# Side-chain substitutions in a minibinder against Prp

The target is the ribosomal processing cysteine protease Prp from Eubacteriales.

Target sequence: MTKITYTEGGVIFSGHADNPIVCHAISAISQMVANYVADNNWGSVLLADGYLEIRDVNEKYCGNDLFKAMSKALEDIEEEYPGNVKIEYR

Starting binder sequence: SKDEKVLEKALEFFEEVLEKIEDEKQKKQFYLNFYVALLFIESFLEKYPKDDEEFKELKEKLKKYSKNFLKNIHGVSEEEIEKKAKNFRKV

Predicted starting complex, target first:
């Protein structure tokens, strides 16, 4: 199962979805966002095995169209694969 | 199937964000990130032991996206592409 935890200044992806297609879809979405955040110096990215954290995102970018689009896509995937993905809010 | 739909959700996300980016430098960076993400998915599907019409159609769609996006990343070095692709292997 992939846990997706929304935090004050970002989001944490941890674990692996049992369905490898779901796992790759989440990895593609999450890492594309992380790369974009890093490329534009909007915040910090911590990447490790089975772990991706986007943190310290400047508040003026929080809730922008990128993060809104990401949230919508991840919610749609959770709805279709509730045993593979769990979204949490901290 | 459900599985094809989940990968299409990733593509829909990328398209939605792309349409909203107005700055040309940011748009070019987004194309590069999208291209690397497409290569990641294509590499997975090539090794996936499923060969039916649904996945064939998805593979063709991904190739079309890759070809189109390659035109938008003109002037990007192979080293930069490889560096971003390496990050996709860590998750």

All structures and outcomes here are computed rather than measured, so every effect on binding is a prediction.

## 1. Phe34→Tyr

With Phe34→Tyr in the binder's second helix, the candidate scores level with its parent, the starting design. Either ring only grazes target Met32. The added hydroxyl finds no partner on the target, which may explain its lack of effect, and the substitution is not carried forward.

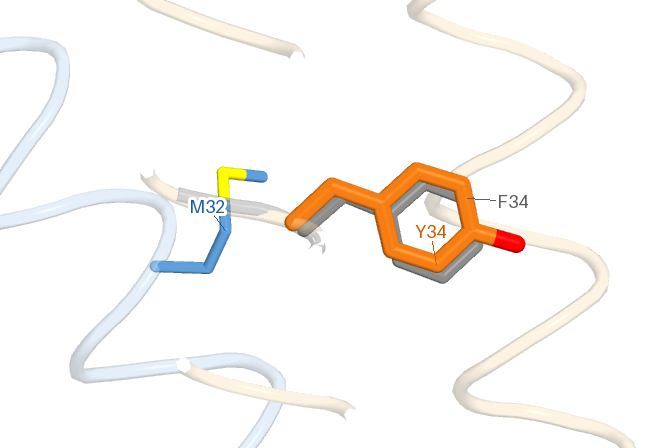
Binder Phe34→Tyr beside target Met32, with the old side chain in gray, the new one in orange and the target residue in blue. Dashes in these pictures mark polar contacts in a single prediction; some don't hold up in repeat predictions, and the text doesn't count them.

## 2. Phe55→Leu

Phe55→Leu, in the binder's third helix, scores about the same as the parent. Phenylalanine rests against target Ile21, whereas the smaller leucine makes no lasting contact with the target. Several other binder residues also cover Ile21, so this contact is probably dispensable. Phe55 stays.

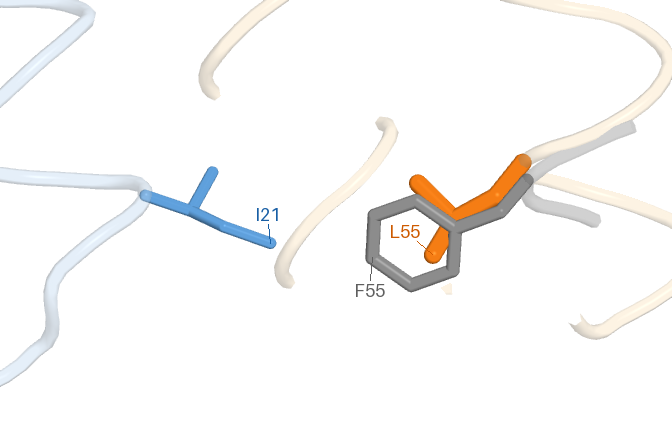
Binder Phe55→Leu near target Ile21.

## 3. Val6→Phe

The candidate carrying Val6→Phe in the first helix scores below the parent. Valine sits among target Ile21, Val22, Ile77 and Tyr81; phenylalanine leaves Ile21 and reaches Glu80. Binder Lys5 gains a salt bridge to target Glu80, but binder Lys2 loses its hydrogen bonds to Glu80 and Tyr81. The ring seems too bulky to fit without disturbing the start of the helix, and valine is retained.

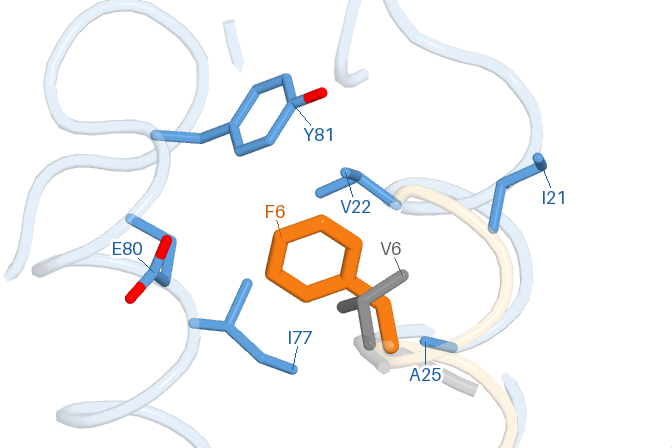
Binder Val6→Phe among target Ile21, Val22, Ile77, Glu80 and Tyr81.

## 4. Phe30→Met

In the second helix, Phe30→Met leaves the candidate on a par with the parent. Methionine lies against target Met32 and Tyr36, as the ring does, suggesting that a flexible nonpolar chain can serve here too. Nearby, binder Phe34 gains contact with Met32, and binder Ala37 replaces Phe14 against target Ala28. The parent is unchanged.

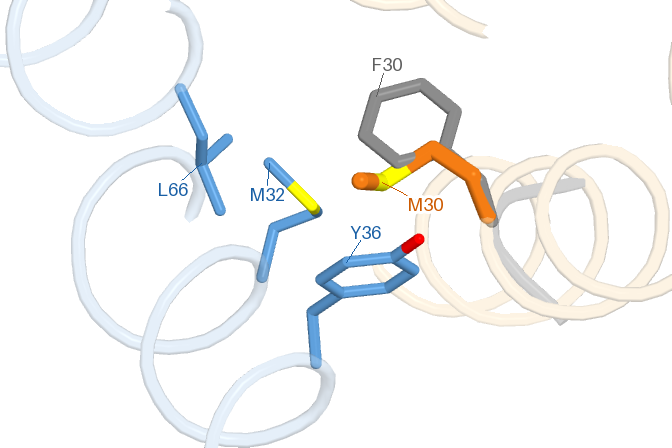
Binder Phe30→Met with target Met32, Tyr36 and Leu66.

## 5. Ala37→Val

Ala37→Val, also in the second helix, scores below the parent and is dropped. Alanine scarcely reaches target Ala28, while valine presses against it. However, binder Ile41 and Phe88 both lose Ala28, and binder Val91 loses target Gln31. The branched side chain may act as a wedge, making its own contact at the expense of others.

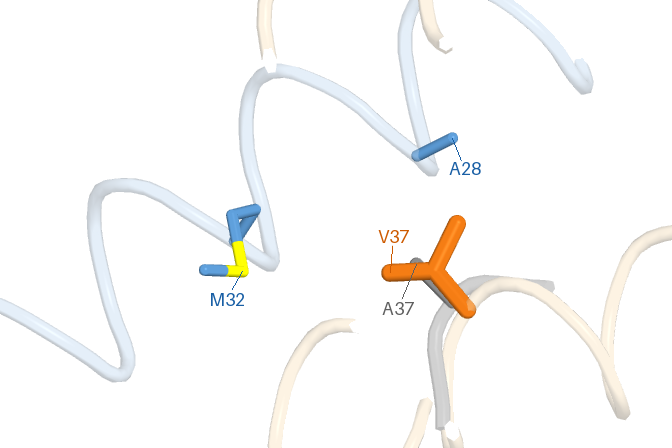
Binder Ala37→Val facing target Ala28 and Met32.

## 6. Lys20→Ser

Candidate and parent score alike after Lys20→Ser at the end of the first helix. Lysine lies alongside target Asp65, which the short serine hardly reaches. Despite their opposite charges, lysine and aspartate form no steady salt bridge in the model, so there may be little to lose. Lys20 remains.

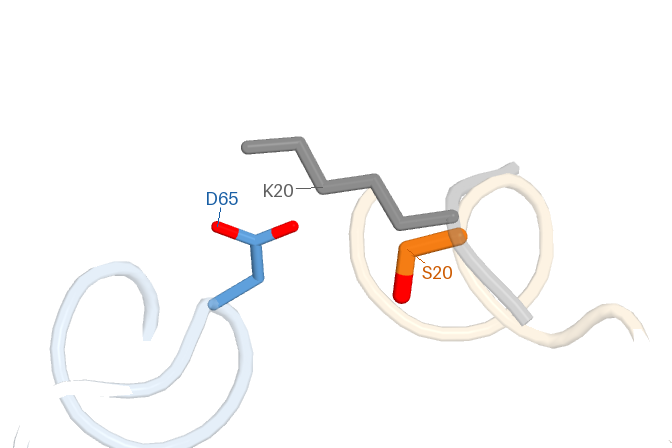
Binder Lys20→Ser next to target Asp65.

## 7. Phe40→Ser

With Phe40→Ser in the second helix, the candidate scores below the parent. The phenyl ring covers target His24 and Ser27; serine only brushes His24. New contacts elsewhere, including binder Gln26 with target Tyr36 and binder Ala37 with target Ala28, apparently cannot make up for the surface that the ring buries. Phe40 is kept.

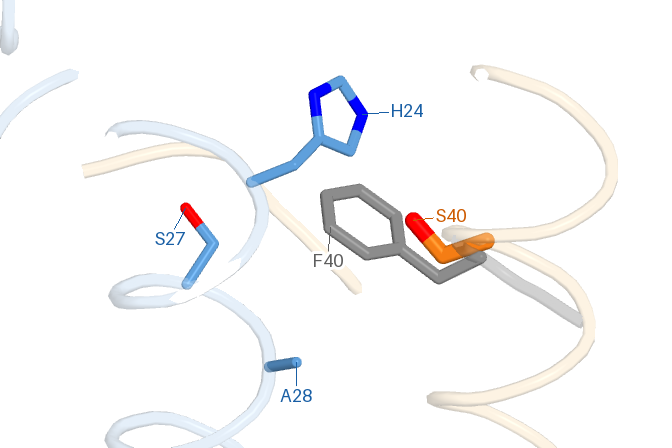
Binder Phe40→Ser opposite target His24, Ser27 and Ala28.

## 8. Lys90→Arg

Lys90→Arg, in the binder's C-terminal tail, scores even with the parent. Lysine has only a glancing contact with target Gly50, whereas arginine settles against target Cys23 and His24. Contacts made by a potentially mobile tail may be worth less than they appear in a model. The substitution is not adopted.

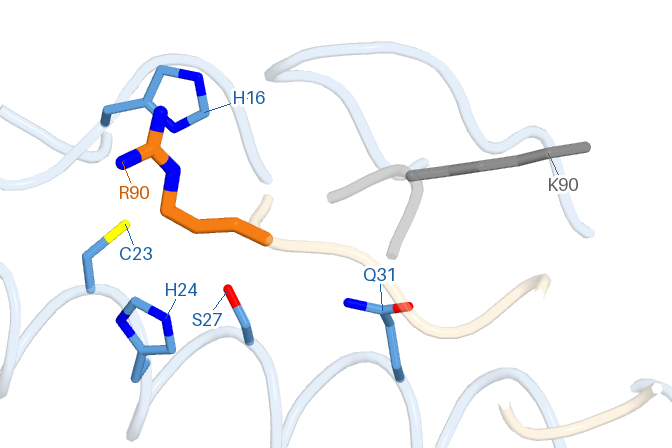
Binder Lys90→Arg near target His16, Cys23 and His24, with the old binder superimposed on the new pose.

## 9. Phe40→Thr

Back in the second helix, Phe40→Thr scores below the parent. Threonine gives up the ring's contact with target Ser27 and merely skims His24. Binder Ala37 gains target Ala28, while binder Leu7 and Val91 lose target Ala25 and Gln31, respectively. Taken with serine, this suggests that a small polar side chain cannot replace a broad nonpolar face here, and Phe40 again stays.

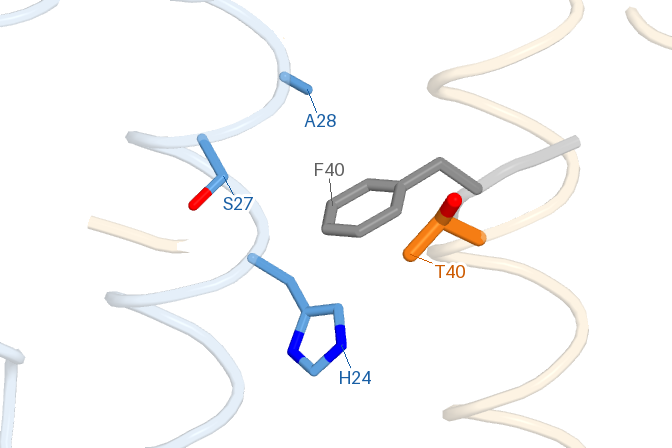
Binder Phe40→Thr with target His24, Ser27 and Ala28.

## 10. Lys5→Arg

The first-helix substitution Lys5→Arg scores much as the parent does. Lysine has no regular partner on the target, while arginine forms a salt bridge with target Glu80. Ion pairs at the rim of an interface compete with water, which could explain why this one brings no predicted benefit. The parent keeps Lys5.

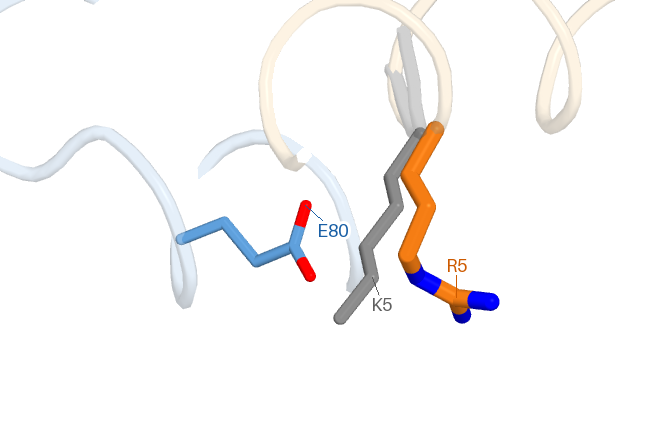
Binder Lys5→Arg beside target Glu80.

## 11. Val6→Ala

Val6→Ala, in the first helix, gives a candidate that scores level with the parent. Alanine retains target Val22 and Tyr81, loses Ile21 and Ile77, and hydrogen-bonds to Tyr81 through its backbone. Binder Lys5 gains a salt bridge to target Glu80, while binder Asp3 loses a hydrogen bond to Tyr81. Set beside phenylalanine, alanine suggests that this site tolerates shrinkage better than enlargement. Valine remains in place.

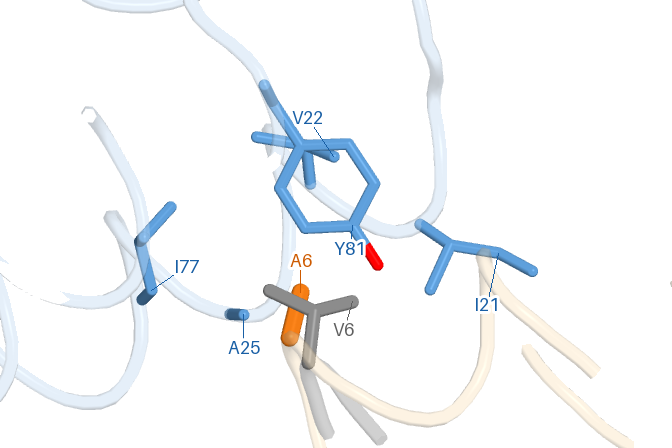
Binder Val6→Ala among target Ile21, Val22, Ile77 and Tyr81.

## 12. Phe14→Ile

After Phe14→Ile in the first helix, the candidate scores below the parent. Phenylalanine spans target Ala28, Ile29 and Met32, but isoleucine reaches only Met32. Among other shifts, binder Asn33 loses Met32 as binder Phe34 gains it. The shorter, branched side chain probably fills this nonpolar stretch of the target helix less well, and it is not kept.

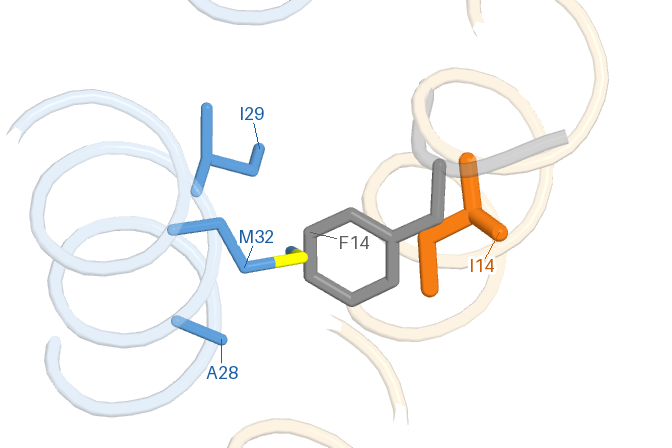
Binder Phe14→Ile facing target Ala28, Ile29 and Met32.

## 13. Asp3→Asn

Near the binder's N-terminus, Asp3→Asn scores about equal to the parent. Asparagine preserves the contact with target Ile21 and the hydrogen bonds to target Tyr81, but lacks aspartate's hydrogen bond to target Asn19. Neither that bond nor the negative charge appears essential. Asp3 is retained.

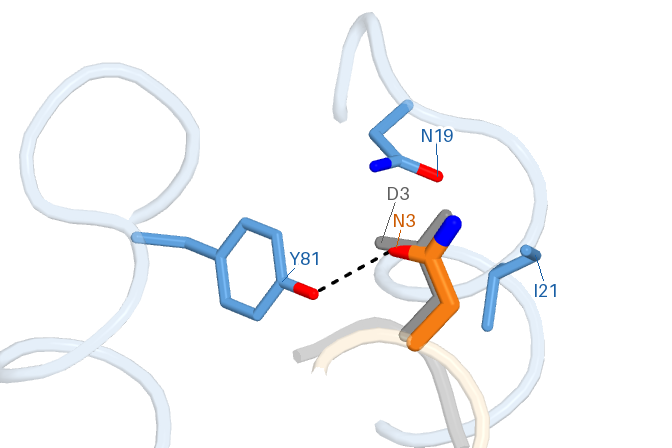
Binder Asp3→Asn with target Asn19, Ile21 and Tyr81.

## 14. Lys90→Gln

The tail substitution Lys90→Gln scores neither clearly above nor below the parent. Glutamine trades lysine's faint contact with target Gly50 for a place against target His24. Since lysine, arginine and glutamine fare alike, positive charge seems unimportant here. The parent stands.

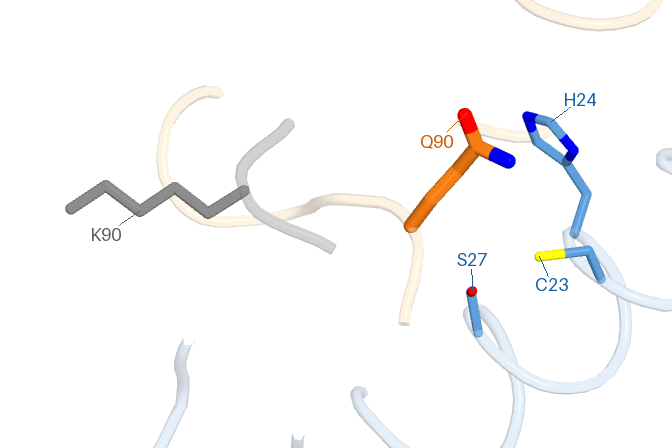
Binder Lys90→Gln near target Cys23, His24 and Ser27, with the old binder overlaid on the new pose.

## 15. Phe88→Asn

With Phe88→Asn in the tail, the candidate scores on a par with the parent. The ring contacts target Ser27, Ala28 and Gln31, whereas asparagine just grazes Gln31; binder Val91 also shifts from Gln31 to target Ile26. These contacts do not explain why losing the ring costs so little. Phe88 stays in the parent.

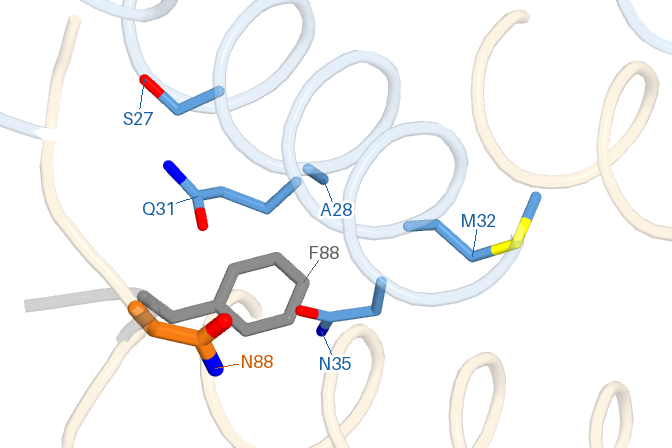
Binder Phe88→Asn beside target Ser27, Ala28, Gln31 and Met32.

## 16. Ile21→Asn

Binder Ile21→Asn, in the loop between the first two helices, scores above the parent. Isoleucine leans on target Tyr36, while asparagine has no persistent target contact. Binder Gln29 now meets Tyr36, and binder Phe30 and Phe34 gain target Leu66 and Met32, respectively, although binder Phe14 loses target Ala28 and Met32.

The benefit is presumably indirect: asparagine suits turns and may let the second helix settle differently on the target. This candidate becomes the parent.

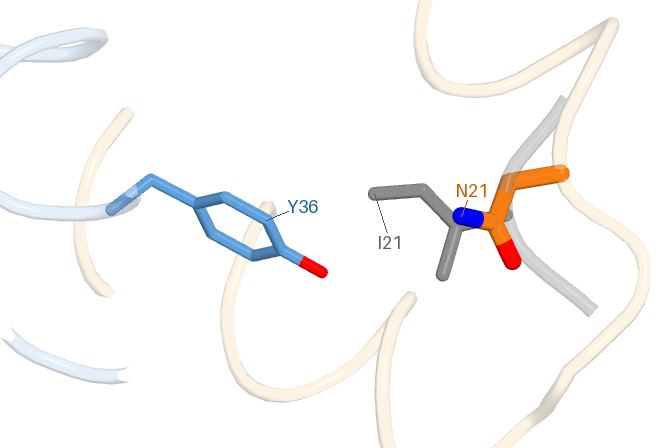
Binder Ile21→Asn near target Tyr36.

## 17. Phe88→Tyr

Added to the Asn21 parent, Phe88→Tyr scores above it. This tail residue keeps target Gln31, releases Ser27 and Ala28, and gains a hydrogen bond to the backbone of target Met32. Binder Phe14 regains Met32, and binder Phe40 and Arg89 reach target Ala28 and Ala48, respectively. Hydrogen bonds from binder Asn33 to target Asp39 and from the binder's Val91 backbone to target His16 are lost.

Because asparagine brings no gain at position 88, polarity alone seems insufficient; the ring may hold the hydroxyl where it can reach the target backbone. Tyr88 joins Asn21 in the parent.

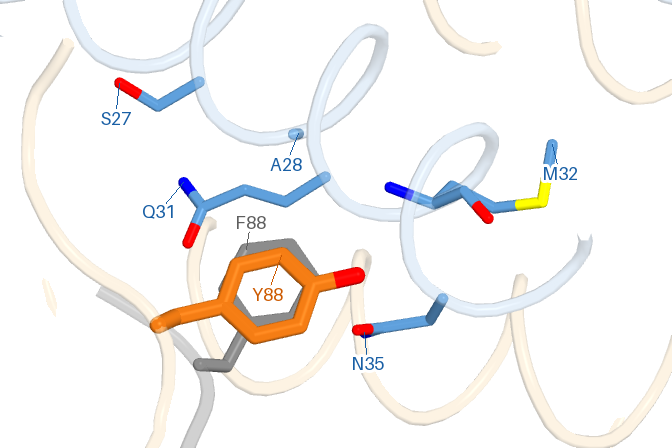
Binder Phe88→Tyr with target Ser27, Ala28, Gln31 and Met32.

## 18. Phe34→Ile

The candidate with Phe34→Ile in the second helix scores above the parent, and the substitution is kept. Both side chains contact target Met32, so the difference may lie in their surroundings. Binder Phe14, Val17 and Gln26 gain target Ala28, Met32 and Tyr36, respectively, while binder Val6 and Leu7 lose target Ile21 and Ala25.

Compact isoleucine may let the helices close around Met32 better than a ring does. That would fit tyrosine's neutral outcome here, although tyrosine is tested on a different parent.

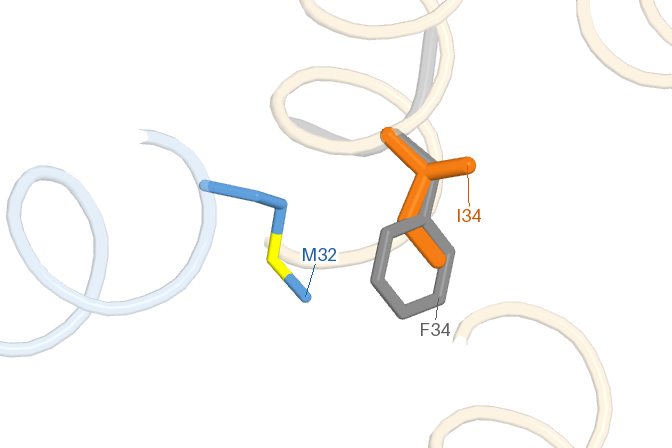
Binder Phe34→Ile beside target Met32.

## The resulting design

The best design combines Ile21→Asn, Phe34→Ile and Phe88→Tyr. It scores far above the starting design, and its interface is predicted with confidence.

Final binder sequence: SKDEKVLEKALEFFEEVLEKNEDEKQKKQFYLNIYVALLFIESFLEKYPKDDEEFKELKEKLKKYSKNFLKNIHGVSEEEIEKKAKNYRKV

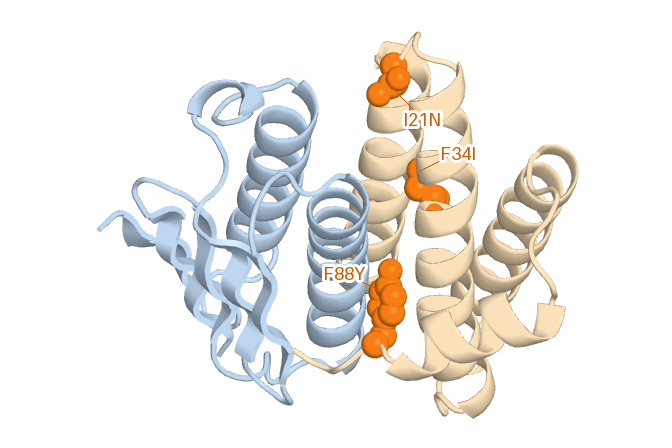
The whole final complex, with the target in pale blue, the binder in pale orange and the side chains that differ from the start as orange spheres.

## What Prp wants from a binder

The predictions favor two binder helices covering a largely nonpolar surface around target Ala28, Ile29 and Met32. Binder Phe13 contacts this surface broadly, though it is never substituted. Phenylalanine is preferred over the alternatives tried at binder position 14, facing Ala28 and Met32, and at position 40, over target His24 and Ser27.

Around these rings, fit appears to matter more than bulk. The favored binder has valine or alanine at position 6, phenylalanine or methionine at 30, isoleucine at 34 and alanine at 37. Asparagine suits loop position 21 without steadily touching the target, and tyrosine at 88 supplies a hydrogen bond to the target backbone.

The predictions argue against enlarging binder Val6 to phenylalanine or Ala37 to valine, shortening Phe14 to isoleucine, and replacing Phe40 with a small polar residue. The charged and polar substitutions tried at binder positions 3, 5, 20 and 90 make little predicted difference, even when they add a contact or a salt bridge.